The target was a bacterial protein containing a dienelactone hydrolase domain. Its binding site combined an exposed β-strand edge with the face of a neighboring helix and nearby loops, and the binder was a 77-residue miniprotein. All structures and effects described here were computed, and remain plausible but untested predictions.

Target sequence: MHEGPGGAFESVFAADTADGAPRPGVLVLPNVLGQKEADNLVAERLAALGYAALAADMFGQGNRTTRQSADPAVFMNQLNADRGLLRDRLHAALAVLTAQPEVDAARTAAIGFCFGGKCALDLARSGAPVLGVVSFHGVYDRPDYDTVKPIKPKVLVCHGWDDPIAPPAATLGLATELTEGGADWQIHAYGHTAHAFTDKDAKARDRGVYYQPDADRRSWKAATDFLVELFG

Starting binder: MSRKPFYVVILEVRVRKGGMFFEVKIKFRIKDEEPSEEEVEELLEEFKEANEELVRKIKEEDPEVEVTVESKVVKVN

Modelled complex:
């Protein structure tokens, strides 16, 4: 690939058609499978709350997998191996969101699920001009490039305490990183809750990947309260 | 941020329906250098052709919707 984040991407933007001033905009960042209908539904939920939302494609046009694919993580792993490319694609997606006439470019945020939680954290780490980010059952490992300090976006992390991908040491490491980076951060930890607790189709309890309805409800409420705080 | 600036060509099928919600199909392309007006027009025409069937079906199902196909270019620093 060329220097920079080349490629073609397909995303879905949702907003209320009612007339009015530009509204806050929210990026919705996908899990390992890529941009899919579940992300469109999250964007629609945000639109119903009076926001504008972009369900962002991080992998490129046509690059989606399912749990039945030969390698469901192939596109995620390409970005995990090139965090600078991930960063540039995130900033491109943010630019797409703020280019929409329905969006107040001064009032944006990002939310993300699983891999998308890492994406949200990387927006904060990379100095993106968002007011805040939310990670749902995310992945906390740092990119190789230097964090832009101080970390100006506010950070909310919705964390399953039993998540095998983010054991307690990883969660402590994230809190330490954010503190040293000067961030305004919160970690909401849910007991008896593992990875993918927001995903109604996650059913692998033996692998720590399963839906937890209380944590799903609690984390969404925390996220929407947080968005109200961000946007004023 | 010490990364090199780049450009995003944004191509949109916008479908406006009465009521509280609409969806926009967005294709975007990332460019290392600012695209020319001619390059953007070529991308837009390609995008219009690729979405002709989609636009036709949308209008057939609800003739009162507004459908536009647009392009924009933004710089990312």
């Amino acid at each position: 690939m060329h220097e920079g984040p080349g490629g073609a991407f397909e995303s879905v933007f949702a907003a209320d058609t009612a007339d009015g001033a530009p509204r806050p905009g929210v990026l919705v960042l996908p899990n390992v499978l890529g941009q899919k209908e579940a992300d469109n539904l999250v964007a629609e939920r945000l639109a119903a709350l009076g926001y504008a939302a972009l369900a962002a494609d991080m992998f490129g046009q046509g690059n989606r997998t399912t749990r039945q694919s030969a390698d469901p993580a192939v596109f995620m792993n390409q970005l995990n191996a090139d965090r600078g490319l991930l960063r540039d694609r995130l900033h491109a997606a943010l630019a797409v969101l703020t280019a929409q006439p329905e969006v107040d470019a001064a009032r944006t945020a990002a939310i993300g699920f699983c891999f998308g939680g890492k994406c949200a954290l990387d927006l904060a780490r990379s100095g993106a001009p968002v007011l805040g980010v939310v990670s749902f059952h995310g992945v906390y490992d740092r990119p190789d490039y230097d964090t832009v300090k101080p970390i100006k976006p506010k950070v909310l992390v919705c964390h399953g305490w039993d998540d095998p991908i983010a054991p307690p040491a990883a969660t402590l490491g994230l809190a330490t990183e954010l503190t040293e980076g000067g961030a305004d951060w919160q970690i909401h930890a849910y007991g008896h809750t593992a990875h993918a607790f927001t995903d109604k189709d996650a059913k692998a309890r033996d692998r720590g990947v399963y839906y937890q309805p209380d944590a799903d409800r609690r984390s969404w409420k925390a996220a929407t309260d947080f968005l109200v705080e961000l946007f004023g | 941020m010490s990364r090199k600036p780049f450009y995003v060509v944004i191509l949109e099928v916008r479908v406006r329906k009465g009521g509280m919600f609409f969806e926009v199909k967005i294709k975007f392309r990332i460019k290392d250098e600012e695209p020319s007006e001619e390059e953007v027009e070529e991308l837009l025409e390609e995008f219009k052709e690729a979405n002709e069937e989609l636009v036709r079906k949308i209008k057939e199902e609800d003739p009162e919707v507004e459908v536009t196909v647009e392009s924009k270019v933004v710089k990312v620093n």

Below, names such as V96 denote target residues, while binder residues are given by position. The binder's second strand paired with the target backbone from G7 to T17, and its first strand lay across helix residues A92 and V96. Each variant was made from the template, the best design up to that point.

A change of K to L at position 27, in the pairing strand, was predicted to be beneficial. Lysine had hydrogen-bonded to Q61, whereas leucine rested against Q61 and also covered A8, F9 and E10. Broader nonpolar contact probably outweighed an exposed hydrogen bond, for which water competes. This variant became the template.

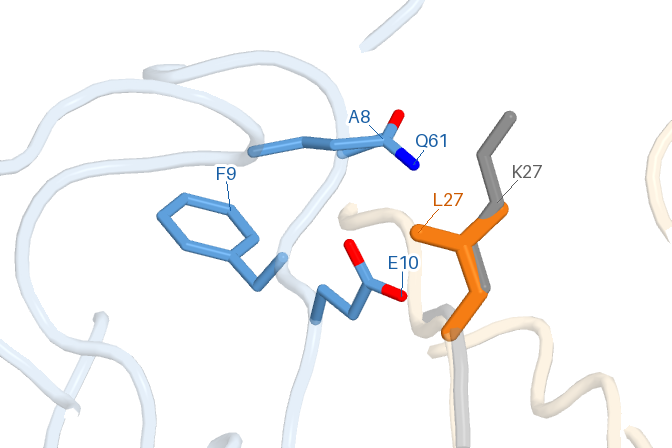
K to L at position 27, with the old side chain gray, the new one orange, and target residues A8, F9, E10 and Q61 blue. Dashes in these pictures mark polar contacts in a single prediction; some don't hold up in repeat predictions, and the text doesn't count them.

Reverting L to K at position 27, together with R to Y at position 29 in the same strand, was predicted to be neutral. Lysine regained its bond to Q61 but surrendered leucine's wider coverage. Tyrosine stayed against A8, without arginine's salt bridge to E3. It may have offset the loss of leucine, although the contacts did not show how.

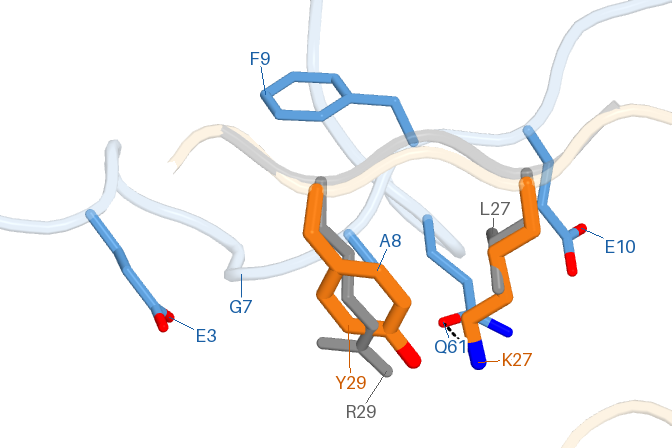
L to K at position 27 and R to Y at position 29, near E3, A8, E10 and Q61.

The combination of M to R at position 20 and R to L at position 29 was expected to enhance affinity. At the start of the pairing strand, methionine had only grazed the target; arginine formed a salt bridge with D16 and backbone hydrogen bonds with T17. Leucine kept the A8 contact and gave up the E3 bridge, while position 30 regained backbone pairing with G7. Both ends of the strand seemed better secured, though neither edit could be credited alone. Both were carried forward.

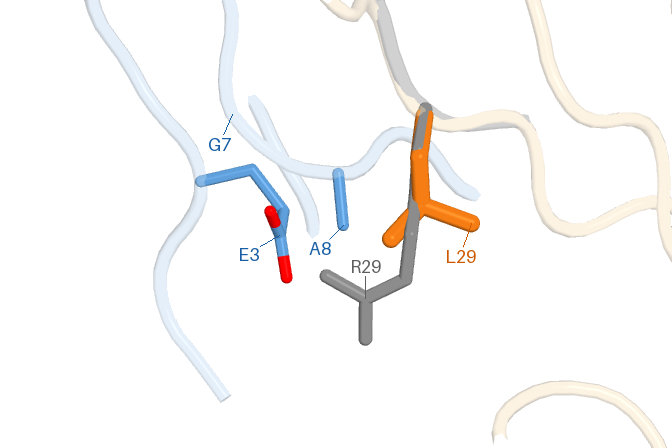
R to L at position 29, beside E3, G7 and A8.

For L to Y at position 27, the predicted effect was negative. Tyrosine touched and hydrogen-bonded to Q61 but no longer covered A8 and E10. A polar bond again appeared to be a poor exchange for contact along the target strand.

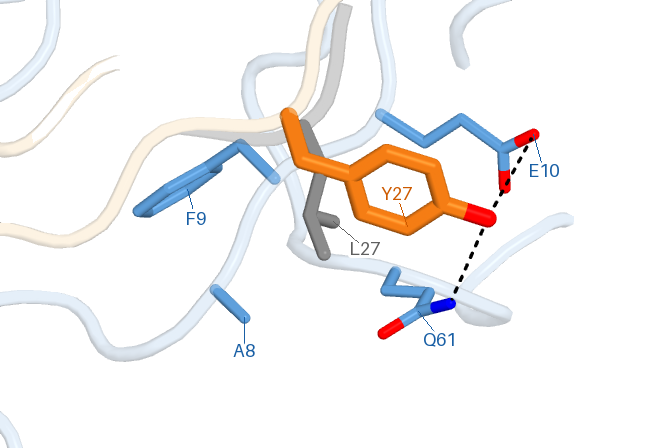
L to Y at position 27, with A8, F9, E10 and Q61.

An edit of L to I at position 27 was predicted to be deleterious. Isoleucine retained E10 but lost A8 and Q61. Since these side chains are isomers, shape probably mattered: branching next to the backbone may have denied isoleucine the reach of leucine.

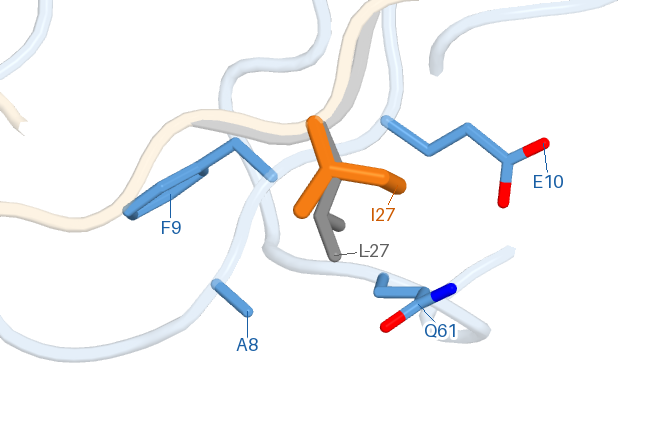
L to I at position 27, with A8, F9, E10 and Q61.

Changing K to N at position 25 and I to T at position 26 was expected to reduce affinity. Midway along the pairing strand, asparagine lost lysine's contact and salt bridge with E10. Threonine preserved backbone pairing with S11, but this smaller, more polar residue no longer met V96. Either loss could have been responsible.

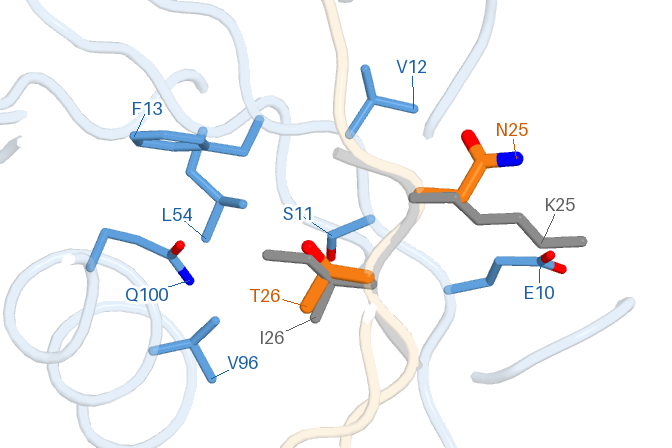
K to N at position 25 and I to T at position 26, near E10, S11, F13 and V96.

A variant with V to A at position 8 and V to K at position 74 had a negative predicted effect. Lysine, on the third strand, reached A95 and A99, which valine had only brushed. Alanine, on the first, lost touch with A92, as did position 30. Uncovering A92 may have cost more than the new contacts returned.

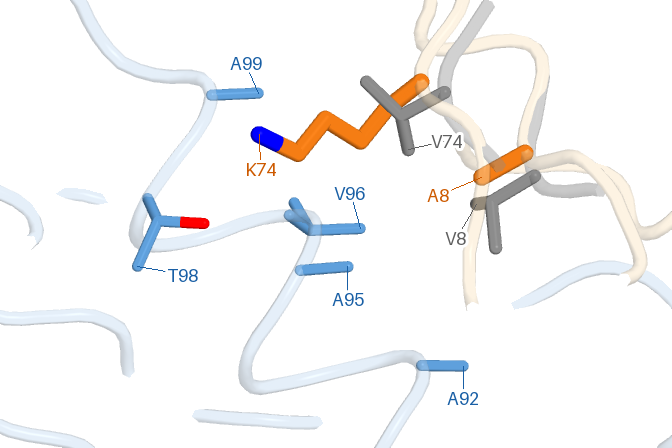
V to A at position 8 and V to K at position 74, near A92, A95, V96 and A99.

Affinity was expected to remain about the same after L to Y at position 29. Tyrosine kept A8 and added G7, while position 76 lost contact with H91. The site seemed to accept either an aliphatic or an aromatic side chain, and the template kept leucine.

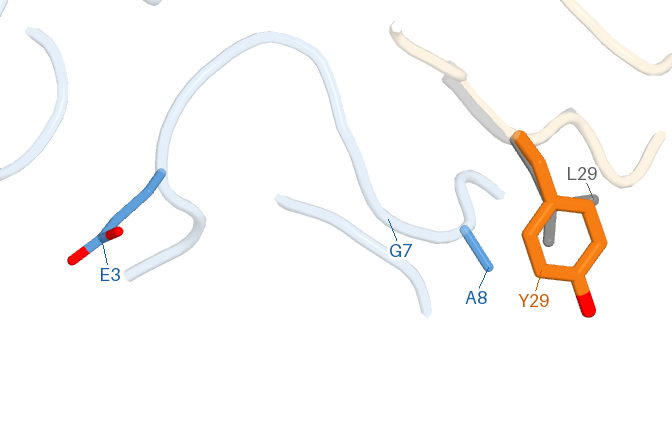
L to Y at position 29, beside E3, G7 and A8.

Together, V to I at position 8, K to H at position 25 and L to H at position 27 were predicted to be deleterious. Isoleucine added V96 to the existing A92 contact, but neither histidine engaged E10. The one at position 27 also left A8 and hydrogen-bonded to Q61, echoing tyrosine there, although its share of the outcome was not isolated.

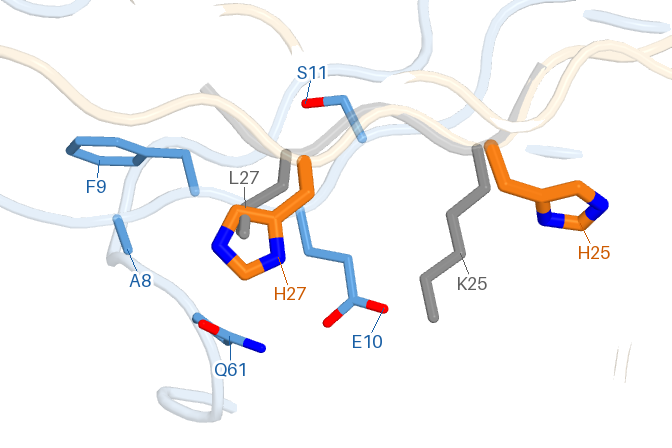
K to H at position 25 and L to H at position 27, near A8, E10, S11 and Q61.

The edits S to N at position 2, K to F at position 31 and E to K at position 41 were jointly predicted to be neutral and were not retained. They lay in the opening loop, second strand and helix, respectively. None held the target steadily before or after, which probably explained the lack of change.

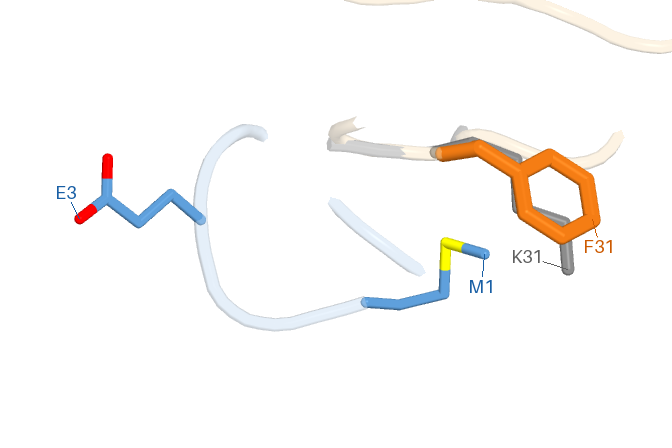
K to F at position 31, shown with target residues M1 and E3.

With E to W at position 12 and R to M at position 20, the predicted effect was strongly negative. Tryptophan, on the first strand, scarcely met Q100, to which glutamate had hydrogen-bonded, and the arginine at position 14 also lost its bond to Q100. Methionine kept the backbone bonds to T17 but could not form a salt bridge with D16. Earlier templates had tolerated that methionine, so disruption around Q100 was a plausible but unproven cause.

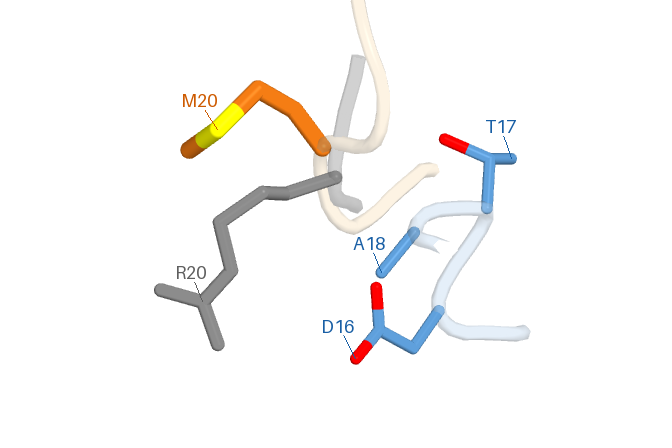
R to M at position 20, beside D16, T17 and A18.

Combining F to Y at position 22, F to P at position 28 and E to K at position 46 was expected to reduce affinity. Tyrosine preserved the contacts with A15, T17 and E102, and position 46, in the helix, stayed clear of the target. Proline kept V96 and a backbone bond to F9 but lost A93. It was the likeliest cause, since proline lacks an amide hydrogen and generally suits strands poorly.

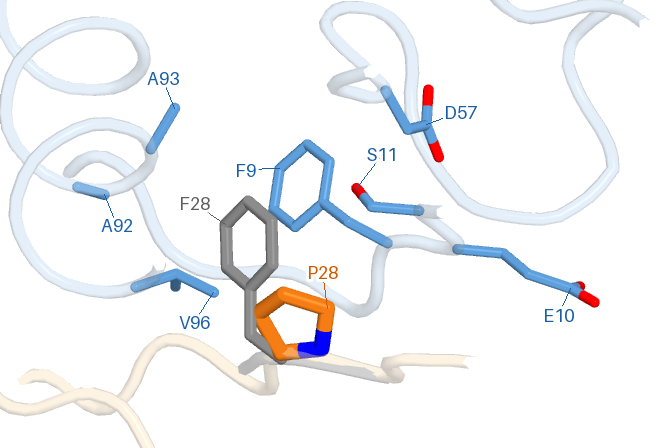
F to P at position 28, near F9, A93 and V96.

The pair I to F at position 10 and V to F at position 74 was predicted to be strongly deleterious. The first ring kept V96 and added A99, the second settled against A95, and position 76 lost H91. These contacts did not explain so large a penalty, though bulky rings might have crowded the target helix.

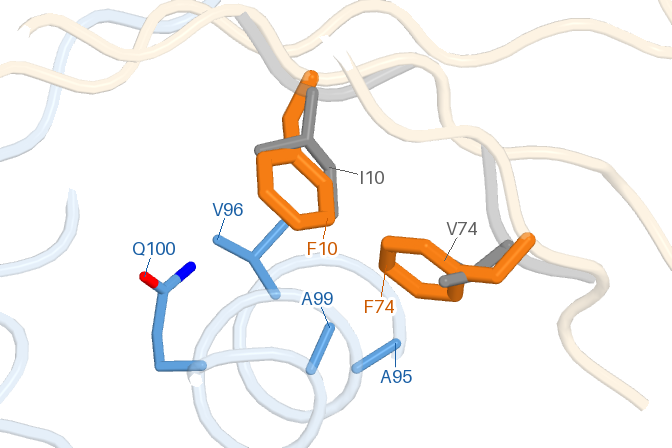
I to F at position 10 and V to F at position 74, near A95, V96, A99 and Q100.

For R to K at position 20 with F to Y at position 22, the predicted effect was neutral, leaving the template unchanged. Tyrosine again reproduced phenylalanine's contacts. Lysine kept the positive charge but lost the D16 bridge and the bonds to T17, suggesting that these were dispensable here.

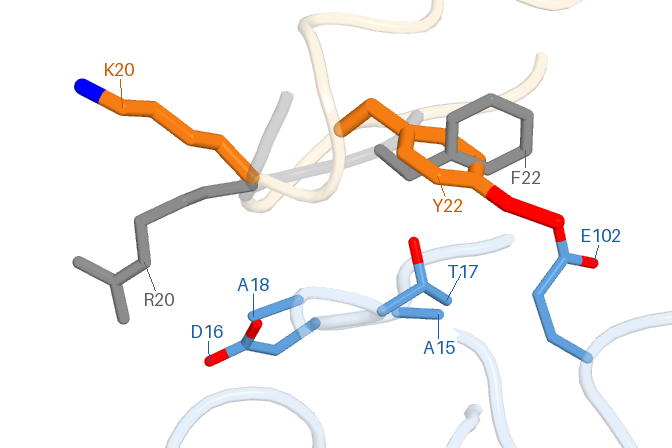
R to K at position 20 and F to Y at position 22, near A15, D16, T17 and E102.

A variant carrying M to G at position 1, V to A at position 24 and K to L at position 25 was expected to enhance affinity. Position 1 had no steady contact in either form, and alanine preserved both packing and backbone pairing with F13. Leucine lost the salt bridge to E10 but, unlike asparagine or histidine, still lay against that residue, hinting that coverage mattered more than charge. Nearby, position 20 settled against T17 and A18, and position 21 paired with the T17 backbone. The contributions could not be separated, and all three edits were kept.

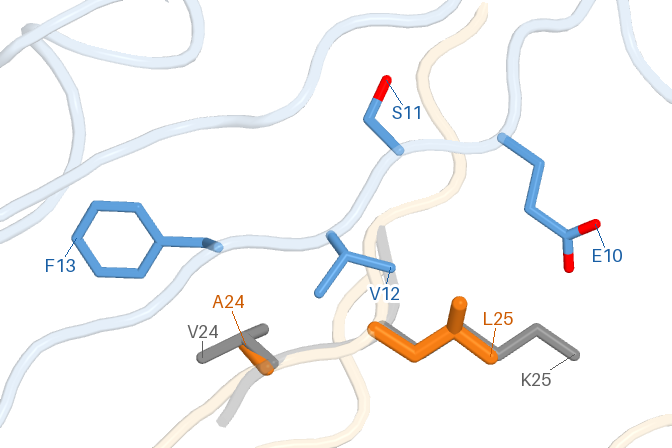
V to A at position 24 and K to L at position 25, along E10, S11, V12 and F13.

That variant was the best overall, and its predicted affinity was greatly enhanced over the start. It carried G at position 1, R at 20, A at 24, and L at 25, 27 and 29.

Final binder: GSRKPFYVVILEVRVRKGGRFFEALILFLIKDEEPSEEEVEELLEEFKEANEELVRKIKEEDPEVEVTVESKVVKVN

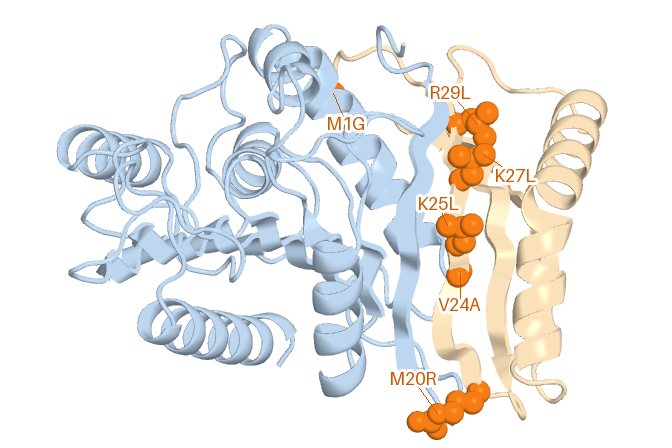
The final complex, with the target pale blue, the binder pale orange, and side chains that differ from the start as orange spheres.

For this target, the predictions favored a binder strand whose backbone paired with A15, F13, S11, F9 and G7 through positions 22, 24, 26, 28 and 30. On the face toward the target helix, they favored nonpolar side chains covering F9, F13, A92 and V96: a small one at 24, isoleucine at 26 and 30, and phenylalanine at 28, supported by valine at 8 and isoleucine at 10. On the opposite face, leucine was preferred at 27, belonged to the best combination at 25, and was interchangeable with tyrosine at 29. At the polar rim, the best model retained glutamate at 12 and arginine at 14 around Q100 and E102, whereas salt bridges to E3, E10 and D16 appeared optional.

The predictions disfavored lysine, tyrosine and isoleucine at position 27. Less certainly, because the edits came in groups, they argued against alanine at 8, aromatic bulk at 10, 12 and 74, asparagine or histidine at 25, threonine at 26 and proline at 28.